Designing an antibody Fv against the antitoxin PezA

The site on the bacterial antitoxin PezA posed a problem of mixed chemistry: its helices and loops placed glutamates close to aliphatic side chains. Covering a nonpolar surface is generally favorable, but covering a carboxylate strips away water that other polar partners must replace.

Target sequence: MAKGIENRARSPPAVFDFATSQIQKHGGTKMYYDLIESGKRIKALRKEHGLTQEQLAEQLGVAANTIARIETGNRGISIDLAIELVVRFETTLDYIFLGRE

Starting Fv: VH: QVQLQQSGPRLVRPSQTLSLTCAISGDSVSSDLVTWSWIRQSPSRGLEWLGRTYVIYGWYNDYAVSVKSRITVNPDTSRNQFTLQLNSVTPEDTALYYCARFEFTRTSSGKYRYEYWGQGTLVTVSS VL: QSALTQPASVSGSPGQSITISCTGTSSNIGNSNYVNWYQQHPDKAPKVLLYEVSKRPSGVSSRFSGSKSGNTASLTISGLQAEDQADYHCSSRDSNSLWVFGGGTKLTVL

Co-folded model of the target and the binder:
């Protein structure tokens, strides 16, 4: 039957942590997804793995322009693509979205 | 505390399937952010990573290009183990086979990067 | 043929420093931050010595250091000791997220 590689996207428990209540505290605490900072982390991950935007796009089955827009923060990454990055870069959704190690 | 115990035959004939088992204690084969790999070692090729299995939302596999057409690595959650099947073996598959537990590269941090390896199983492929 | 090239052997006297090279391509060494080094004594499984090019796990002596320049990663052992006599292997993650190893280097302490 089918190999298990890439058959199913994964939703780490960290996603549930943010879905229930995000209480923004007064005083400038950042508690939410920042597209620009997330895009910078995705760019750094891509470079750490020696990939061009075109190569990563090919591996993910998307257009190179999609990767470029995500990396600059002009477009948010979809949950499905973020999960692909978790698998490919052996990282976490917390890191991709929030920068938490 | 994590221990990997290997088992399986030491002699396999050419064209048959090499099958090895790695039993896990002190951890679960379903543990998050870790992978379960098979590596082999021979004098002619040194260490050679063969493939792995791991779970995030479903089970994933990665296989080395050199063996991708012949290899299967399967988890067994009920027995807390994982297996290697290598089909259509030849004498070039003679090697010392290891199973190993590795962490995801970005979730390992700092001072306590530990890898756990089985004891090794020498498999000879010969008539 | 190993994906990464290491010298087959190196030797040194106690107290000296030695360096073991690991050469690949831009896709598996030059652009990768995930170069590991392993020490393997006879009849033992490999033990991780360095990860992410130069990071040492807790319990690994500071005599072991790592670096990377261009397509070559290097392991340096300073203050060579008899117990350092072992096989040393490099590994990396290539741009396709596959793990590759060098052919190994036998270090002899004279």
């Amino acid at each position: 039957m089918a190999k298990g590689i890439e058959n199913r996207a994964r939703s780490p428990p960290a996603v549930f942590d943010f879905a229930t209540s995000q209480i923004q505290k007064h005083g400038g605490t950042k508690m939410y997804y920042d597209l620009i900072e997330s895009g910078k982390r995705i760019k750094a991950l891509r470079k750490e793995h020696g990939l061009t935007q075109e190569q990563l796009a090919e591996q993910l089955g998307v257009a190179a322009n999609t990767i470029a827009r995500i990396e600059t923060g002009n477009r948010g990454i979809s949950i499905d693509l973020a999960i692909e990055l978790v698998v490919r870069f052996e990282t976490t959704l917390d890191y991709i979205f929030l920068g938490r190690e | 505390q994590v221990q990997l115990q290997q088992s399986g035959p030491r002699l396999v004939r050419p064209s048959q399937t090499l099958s090895l088992t790695c039993a896990i204690s002190g951890d679960s084969v379903s543990s998050d952010l870790v992978t379960w790999s098979w590596i082999r070692q021979s004098p002619s090729r040194g260490l050679e990573w063969l493939g792995r299995t791991y779970v995030i939302y479903g089970w994933y596999n990665d296989y080395a290009v050199s063996v991708k057409s012949r290899i299967t690595v399967n988890p067994d959650t009920s027995r807390n183990q994982f297996t290697l099947q290598l089909n259509s073996v030849t004498p070039e598959d003679t090697a010392l086979y290891y199973c190993a537990r590795f962490e995801f590269t970005r979730t390992s941090s700092g001072k306590y990067r530990y890898e756990y390896w089985g004891q090794g199983t020498l498999v000879t492929v010969s008539s | 043929q190993s994906a990464l090239t290491q010298p087959a052997s190196v030797s040194g006297s106690p107290g000296q420093s030695i360096t073991i090279s690991c050469t690949g391509t831009s896709s598996n060494i030059g652009n990768s931050n995930y170069v590991n080094w392993y020490q393997q004594h006879p009849d033992k499984a490999p033990k991780v010595l360095l990860y992410e090019v130069s990071k040492r796990p807790s319990g690994v002596s500071s005599r072991f250091s790592g670096s990377k320049s261009g397509n070559t990663a290097s392991l340096t052992i300073s203050g060579l000791q008899a117990e350092d006599q072992a096989d040393y292997h490099c590994s990396s993650r290539d741009s396709n997220s596959l793990w590759v190893f060098g052919g190994g280097t036998k270090l002899t302490v004279l």

HC and LC denote the binder's heavy and light chains, numbered sequentially along each chain rather than by an antibody convention. Every structure and binding effect here was computed, and none was measured. Each candidate was built on the best design so far, the current lead, and compared with it.

The first candidate, HC Y57→H/LC R93→G/LC S97→R, honestly looked like a step backward in predicted binding. In the start, HC Y57 had rested on target I83, both LC residues had hydrogen-bonded to the backbone of target R88, and LC R93 had formed a salt bridge with target E90. Losing that charge pair was a plausible cost, but the candidate could not be placed reliably, so its contacts were unknown.

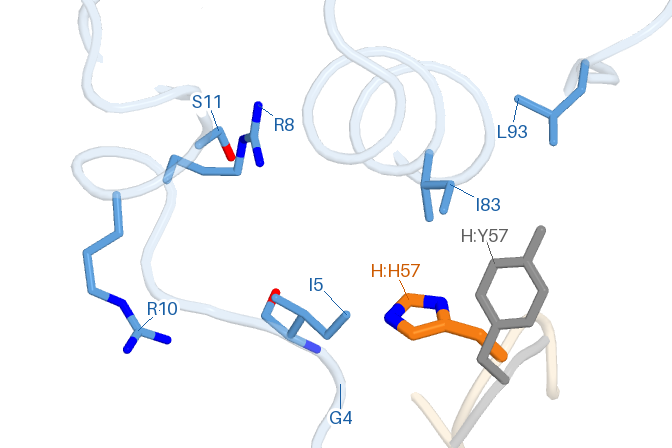
HC Y57→H is shown near target I83 and L93, with the old side chain gray, the new one orange and target residues blue. Throughout, dashed lines are the polar contacts of just the one model drawn; the description keeps to bonds found in a majority of the models.

With HC N61→D/HC R106→N/LC Y34→P, the binder was predicted to bind far less avidly. HC R106, in CDR-H3, had lain against target L45, T91 and Y95 and paired with target E48 and E101, a role for which asparagine lacks both reach and charge. LC Y34 had hydrogen-bonded to target E48, while HC N61 had no regular partner. No dependable pose emerged, and the blame could not be divided.

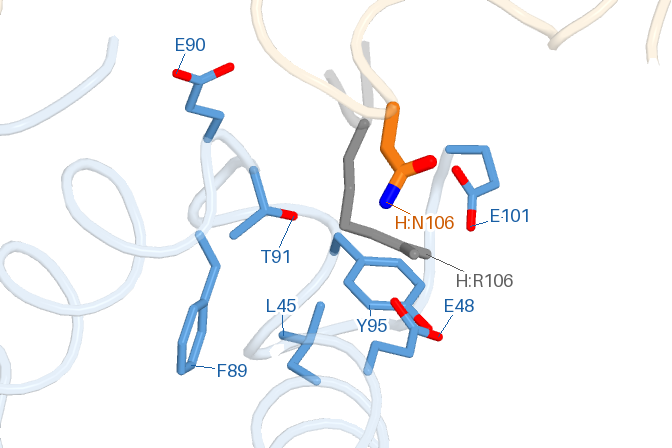
HC R106→N is overlaid on the earlier pose, among target E48, Y95 and E101.

The binder bearing HC Y60→F/LC R93→K performed like the current lead in the predictions. HC F60 kept target V87 but lost the tyrosine's contacts with target G4, I5 and A9. In a shifted pose, LC K93 preserved the salt bridge to target E90 and hydrogen-bonded to target H49 instead of R88. Retaining a ring and a positive charge may have sufficed, and the starting design stayed in place.

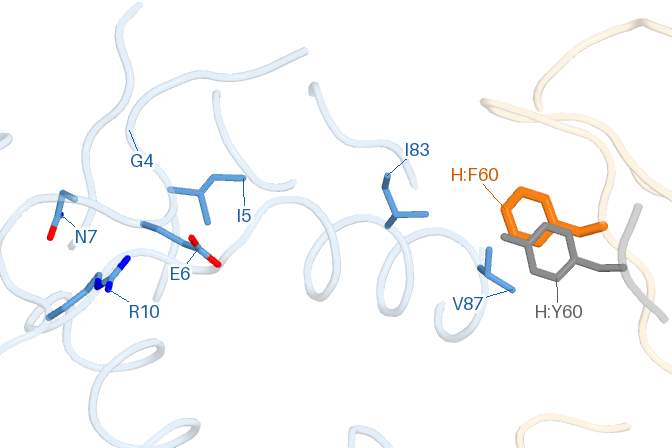
HC Y60→F is shown with target G4, I5 and V87.

The modeled complex suggested that LC N33→R/LC S97→N tightened binding. LC R33 kept the packing against target E48 and added a salt bridge to it. LC N97 held the serine's hydrogen bond to the target R88 backbone and also reached target H49. The pose moved, and LC R93 stopped packing against target E90. Either added contact could have explained the gain, and both edits were carried forward.

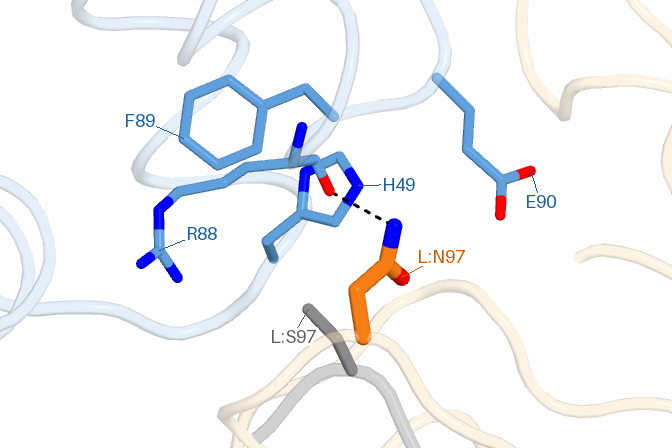
LC S97→N is shown beside target H49 and R88.

Taken on its own, the LC S32→H/LC R33→Y candidate was expected to bind more tightly than the current lead. LC S32 had only grazed target E48, whereas the histidine settled against target H49. LC Y33 gave up the salt bridge but still lay against target E48, now with a hydrogen bond between their backbones. As the pose adjusted, LC N31 left target G50. A close CDR-L1 fit perhaps mattered more than that charge pair, and this candidate became the current lead.

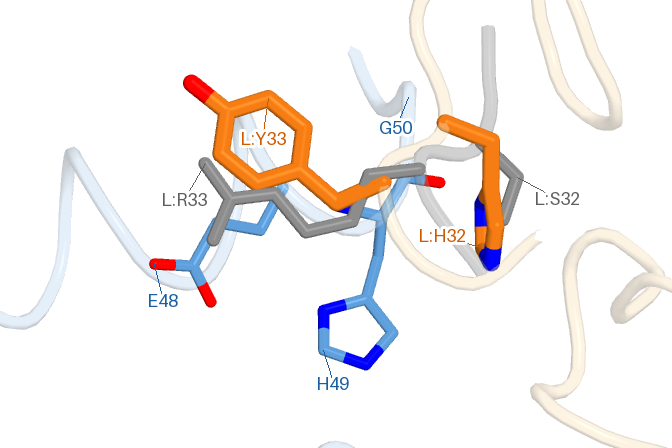
LC S32→H/LC R33→Y is shown with target E48, H49 and G50.

HC I56→L/LC G30→E/LC P57→A was flagged as making no clear difference to predicted affinity. HC L56 packed against target V86 and V87, where isoleucine had only brushed the former. HC Y57 also gained target V86, but HC Y54 lost target V87, so nonpolar contact seemed merely redistributed. Neither LC position engaged the target steadily, before or after. The edits were not kept.

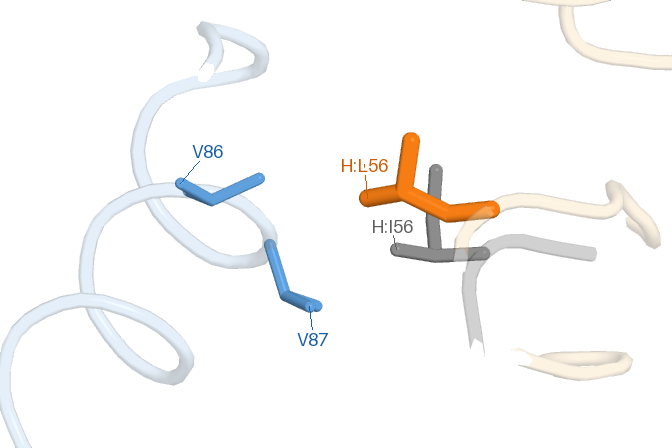
HC I56→L is shown next to target V86 and V87.

The HC R113→Q/LC G30→E/LC S95→T mutant looked like an improvement in computed binding. LC T95 kept a backbone hydrogen bond to target Q59 and added packing against target L51, a natural partner for threonine's extra methyl group. Elsewhere, HC F104 gained target T91 and HC Y57 lost target I83. The other two edits made no lasting contact, although both lowered the net charge and could have acted indirectly. All three passed into the current lead.

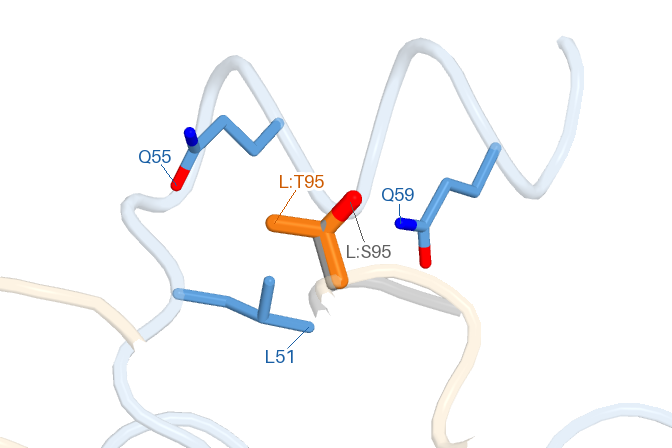
LC S95→T is shown near target L51 and Q59, with the old binder overlaid on the new pose.

With HC G58→Y/HC Y60→T/HC E103→D, the binder was expected to bind less avidly. HC Y58 found a new contact with target I83, but HC T60 only skimmed target V87, where tyrosine had covered target K3, I5 and V87. HC Y54 also lost target V87, and HC position 103 remained at the fringe of target E90. The added ring apparently did not repay the one removed.

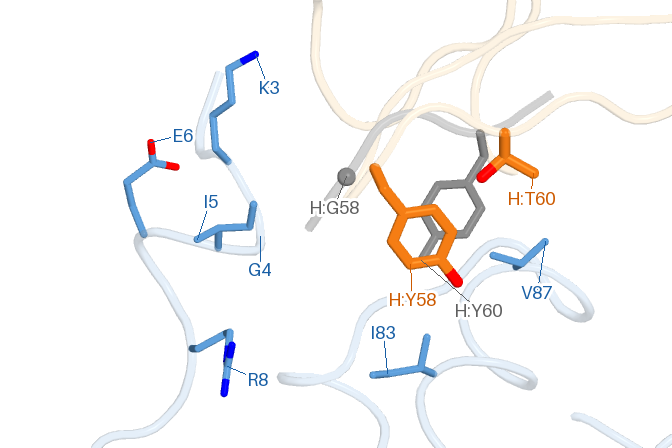
HC G58→Y/HC Y60→T is shown with target K3, I5, I83 and V87.

The binder bearing LC H32→S/LC Y33→N, the starting residues at both positions, was predicted to underperform the current lead by a wide margin. Serine lost the histidine's packing on target H49 and its hydrogen bond to that residue's backbone. Asparagine scarcely reached target E48, and the bond between their backbones disappeared. This reversal supported the value of the CDR-L1 pair without separating its members.

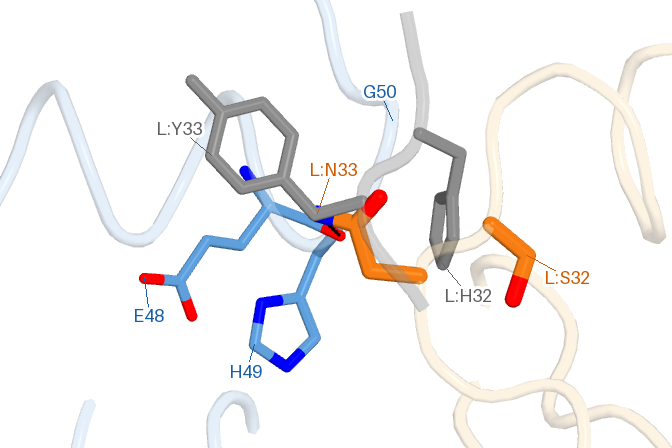
LC H32→S/LC Y33→N is shown beside target E48, H49 and G50.

The modeled complex suggested that HC W59→K/HC F104→W/HC T105→E loosened binding. HC F104 had lain against target E90 and T91; tryptophan hydrogen-bonded to both backbones and packed against target V87 and E90. However, HC E105 lost the threonine's backbone hydrogen bond to target E90 and brought a negative charge toward an acidic region, which may have outweighed those additions. HC position 59 had no consistent contact in either form.

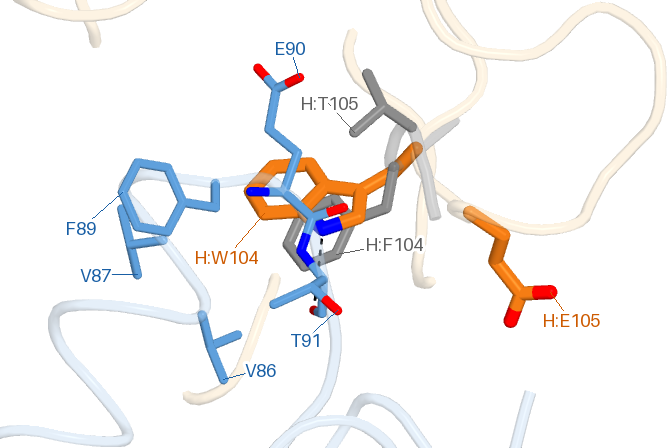
HC F104→W/HC T105→E is shown with target V87, E90 and T91.

Taken on its own, the HC N61→G/HC R106→S candidate was predicted to bind far less tightly, and its pose was uncertain. HC N61 had merely brushed target A2. HC R106 had supplied two salt bridges, broad packing and a hydrogen bond to target Y95, so shortening it to serine was the likelier cause, though glycine might also have loosened CDR-H2.

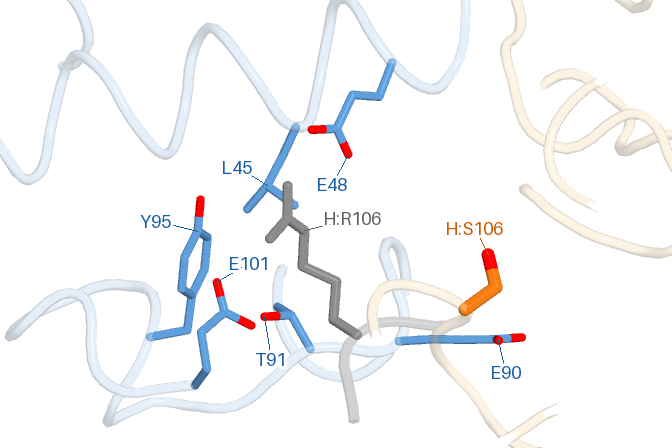
HC R106→S is overlaid on the earlier pose, near target L45, E48, Y95 and E101.

HC Y54→T/HC F104→N was flagged for a predicted loss of affinity. HC T54 no longer reached target V87, and HC N104 kept target E90 but lost T91. HC R106 also lost its backbone bond to target E90. Although HC I56 picked up target V87 and E90, the two small polar residues probably filled the interface less well than the rings had.

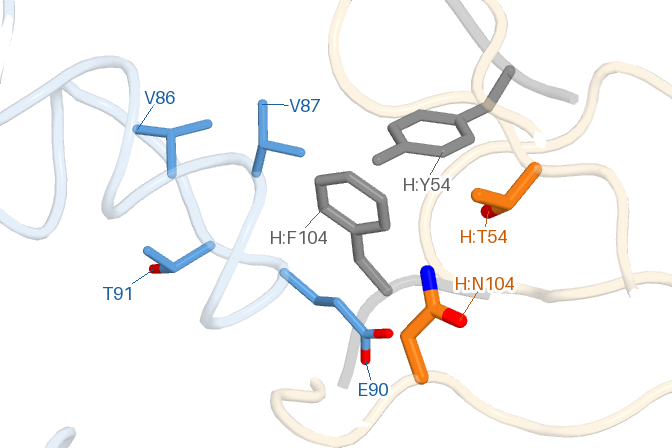
HC Y54→T/HC F104→N is shown with target V86, V87, E90 and T91.

The HC I56→F/LC H32→S mutant honestly looked like a long step backward in modeled binding. HC F56 extended the isoleucine's contact with target V86 to target I83, V87 and L93, but the pose shifted and HC F104 left target T91. LC S32 lost the hold on target H49 and only grazed target E48. More nonpolar contact seemingly could not replace the histidine, although the bulky phenylalanine may itself have disturbed the fit.

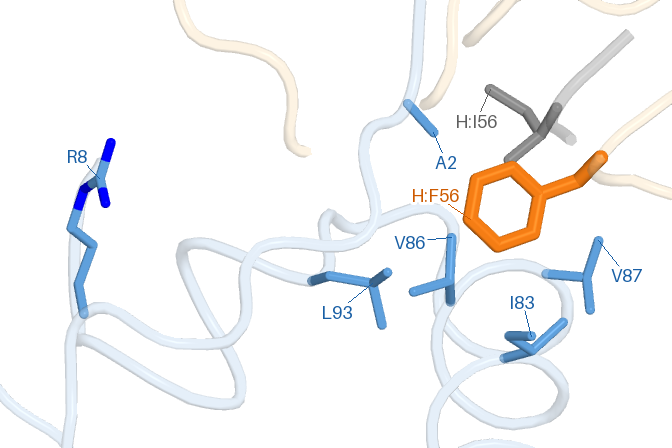
HC I56→F is shown among target I83, V86, V87 and L93.

With HC Y54→V/HC R106→I, the binder was computed to bind far less avidly, and no trustworthy pose was found. The edits removed the ring that had covered target V87 and the charge that had paired with target E48 and E101. Isoleucine can offer nonpolar packing but no salt bridge, which suggested that hydrophobic bulk was a poor substitute for this arginine.

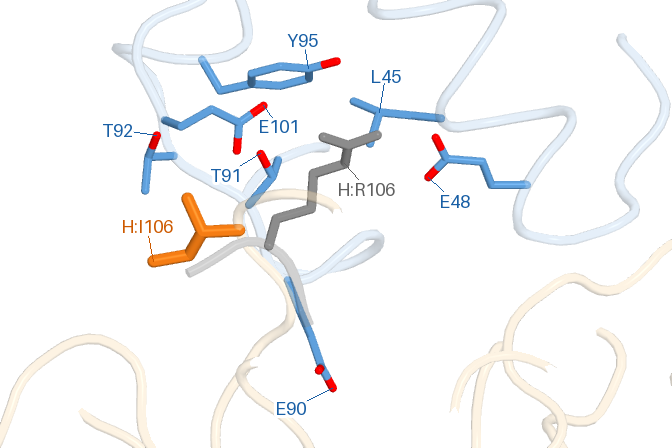
HC R106→I is overlaid on the earlier pose, beside target L45, E48, Y95 and E101.

The binder bearing HC Y60→D/HC T105→K/LC H32→L greatly underperformed the current lead in the predictions. HC D60 lost target K3, I5 and V87. LC L32, whose side chain cannot hydrogen-bond, lost target H49, and in the altered pose LC Y33 lost its backbone bond to target E48. HC K105 kept the backbone bond to target E90, making the other two edits the stronger suspects.

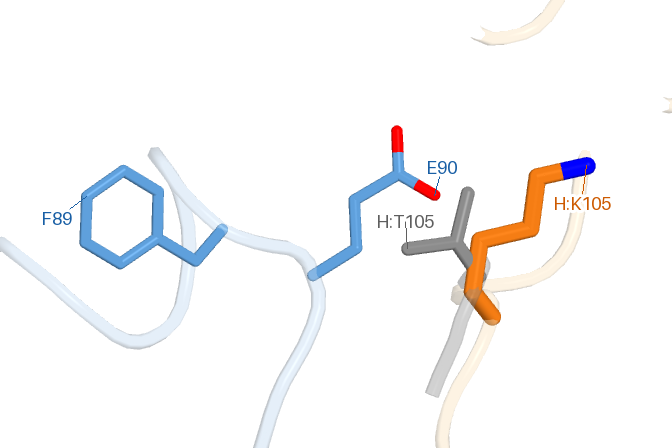
HC T105→K is shown with target F89 and E90.

The best design overall was the seventh candidate, predicted to bind far better than the start. Its net edits were HC R113→Q/LC G30→E/LC S32→H/LC N33→Y/LC S95→T/LC S97→N.

Final sequence: VH: QVQLQQSGPRLVRPSQTLSLTCAISGDSVSSDLVTWSWIRQSPSRGLEWLGRTYVIYGWYNDYAVSVKSRITVNPDTSRNQFTLQLNSVTPEDTALYYCARFEFTRTSSGKYQYEYWGQGTLVTVSS VL: QSALTQPASVSGSPGQSITISCTGTSSNIENHYYVNWYQQHPDKAPKVLLYEVSKRPSGVSSRFSGSKSGNTASLTISGLQAEDQADYHCSSRDTNNLWVFGGGTKLTVL

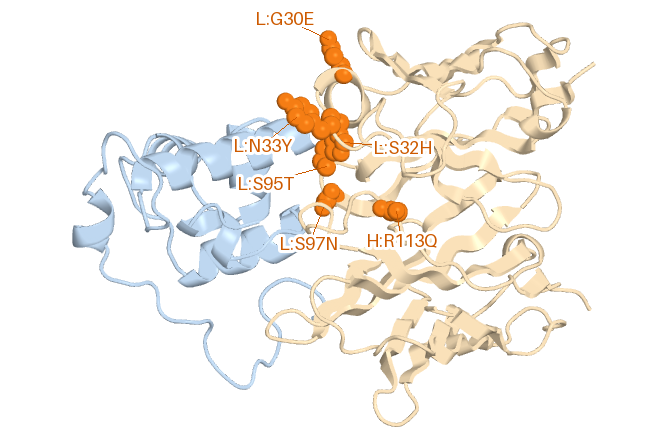
The whole final complex is shown with the target pale blue, the binder pale orange and side chains that differ from the start as orange spheres.

The predictions favored a binder that met this target's glutamates with long, positive side chains: HC R106 for target E48 and E101, and HC R52 and LC R93 for target E90, with lysine apparently tolerated at LC 93. They favored the rings of LC H32 and Y33, alongside LC Y34, to pack and hydrogen-bond along target E48 and H49. Compact polar residues, LC T95 and N97, suited target L51, Q59 and the R88 backbone. Aromatic residues at HC 54, 60 and 104 covered target V87, I5 and T91.

Because edits always came in groups, lessons about single positions remained inferences. Still, every candidate that replaced HC R106 or LC H32 suffered a large predicted loss. The predictions also argued against shrinking those HC aromatics, placing acids at HC 60 or 105, and trading established polar contacts for extra nonpolar bulk.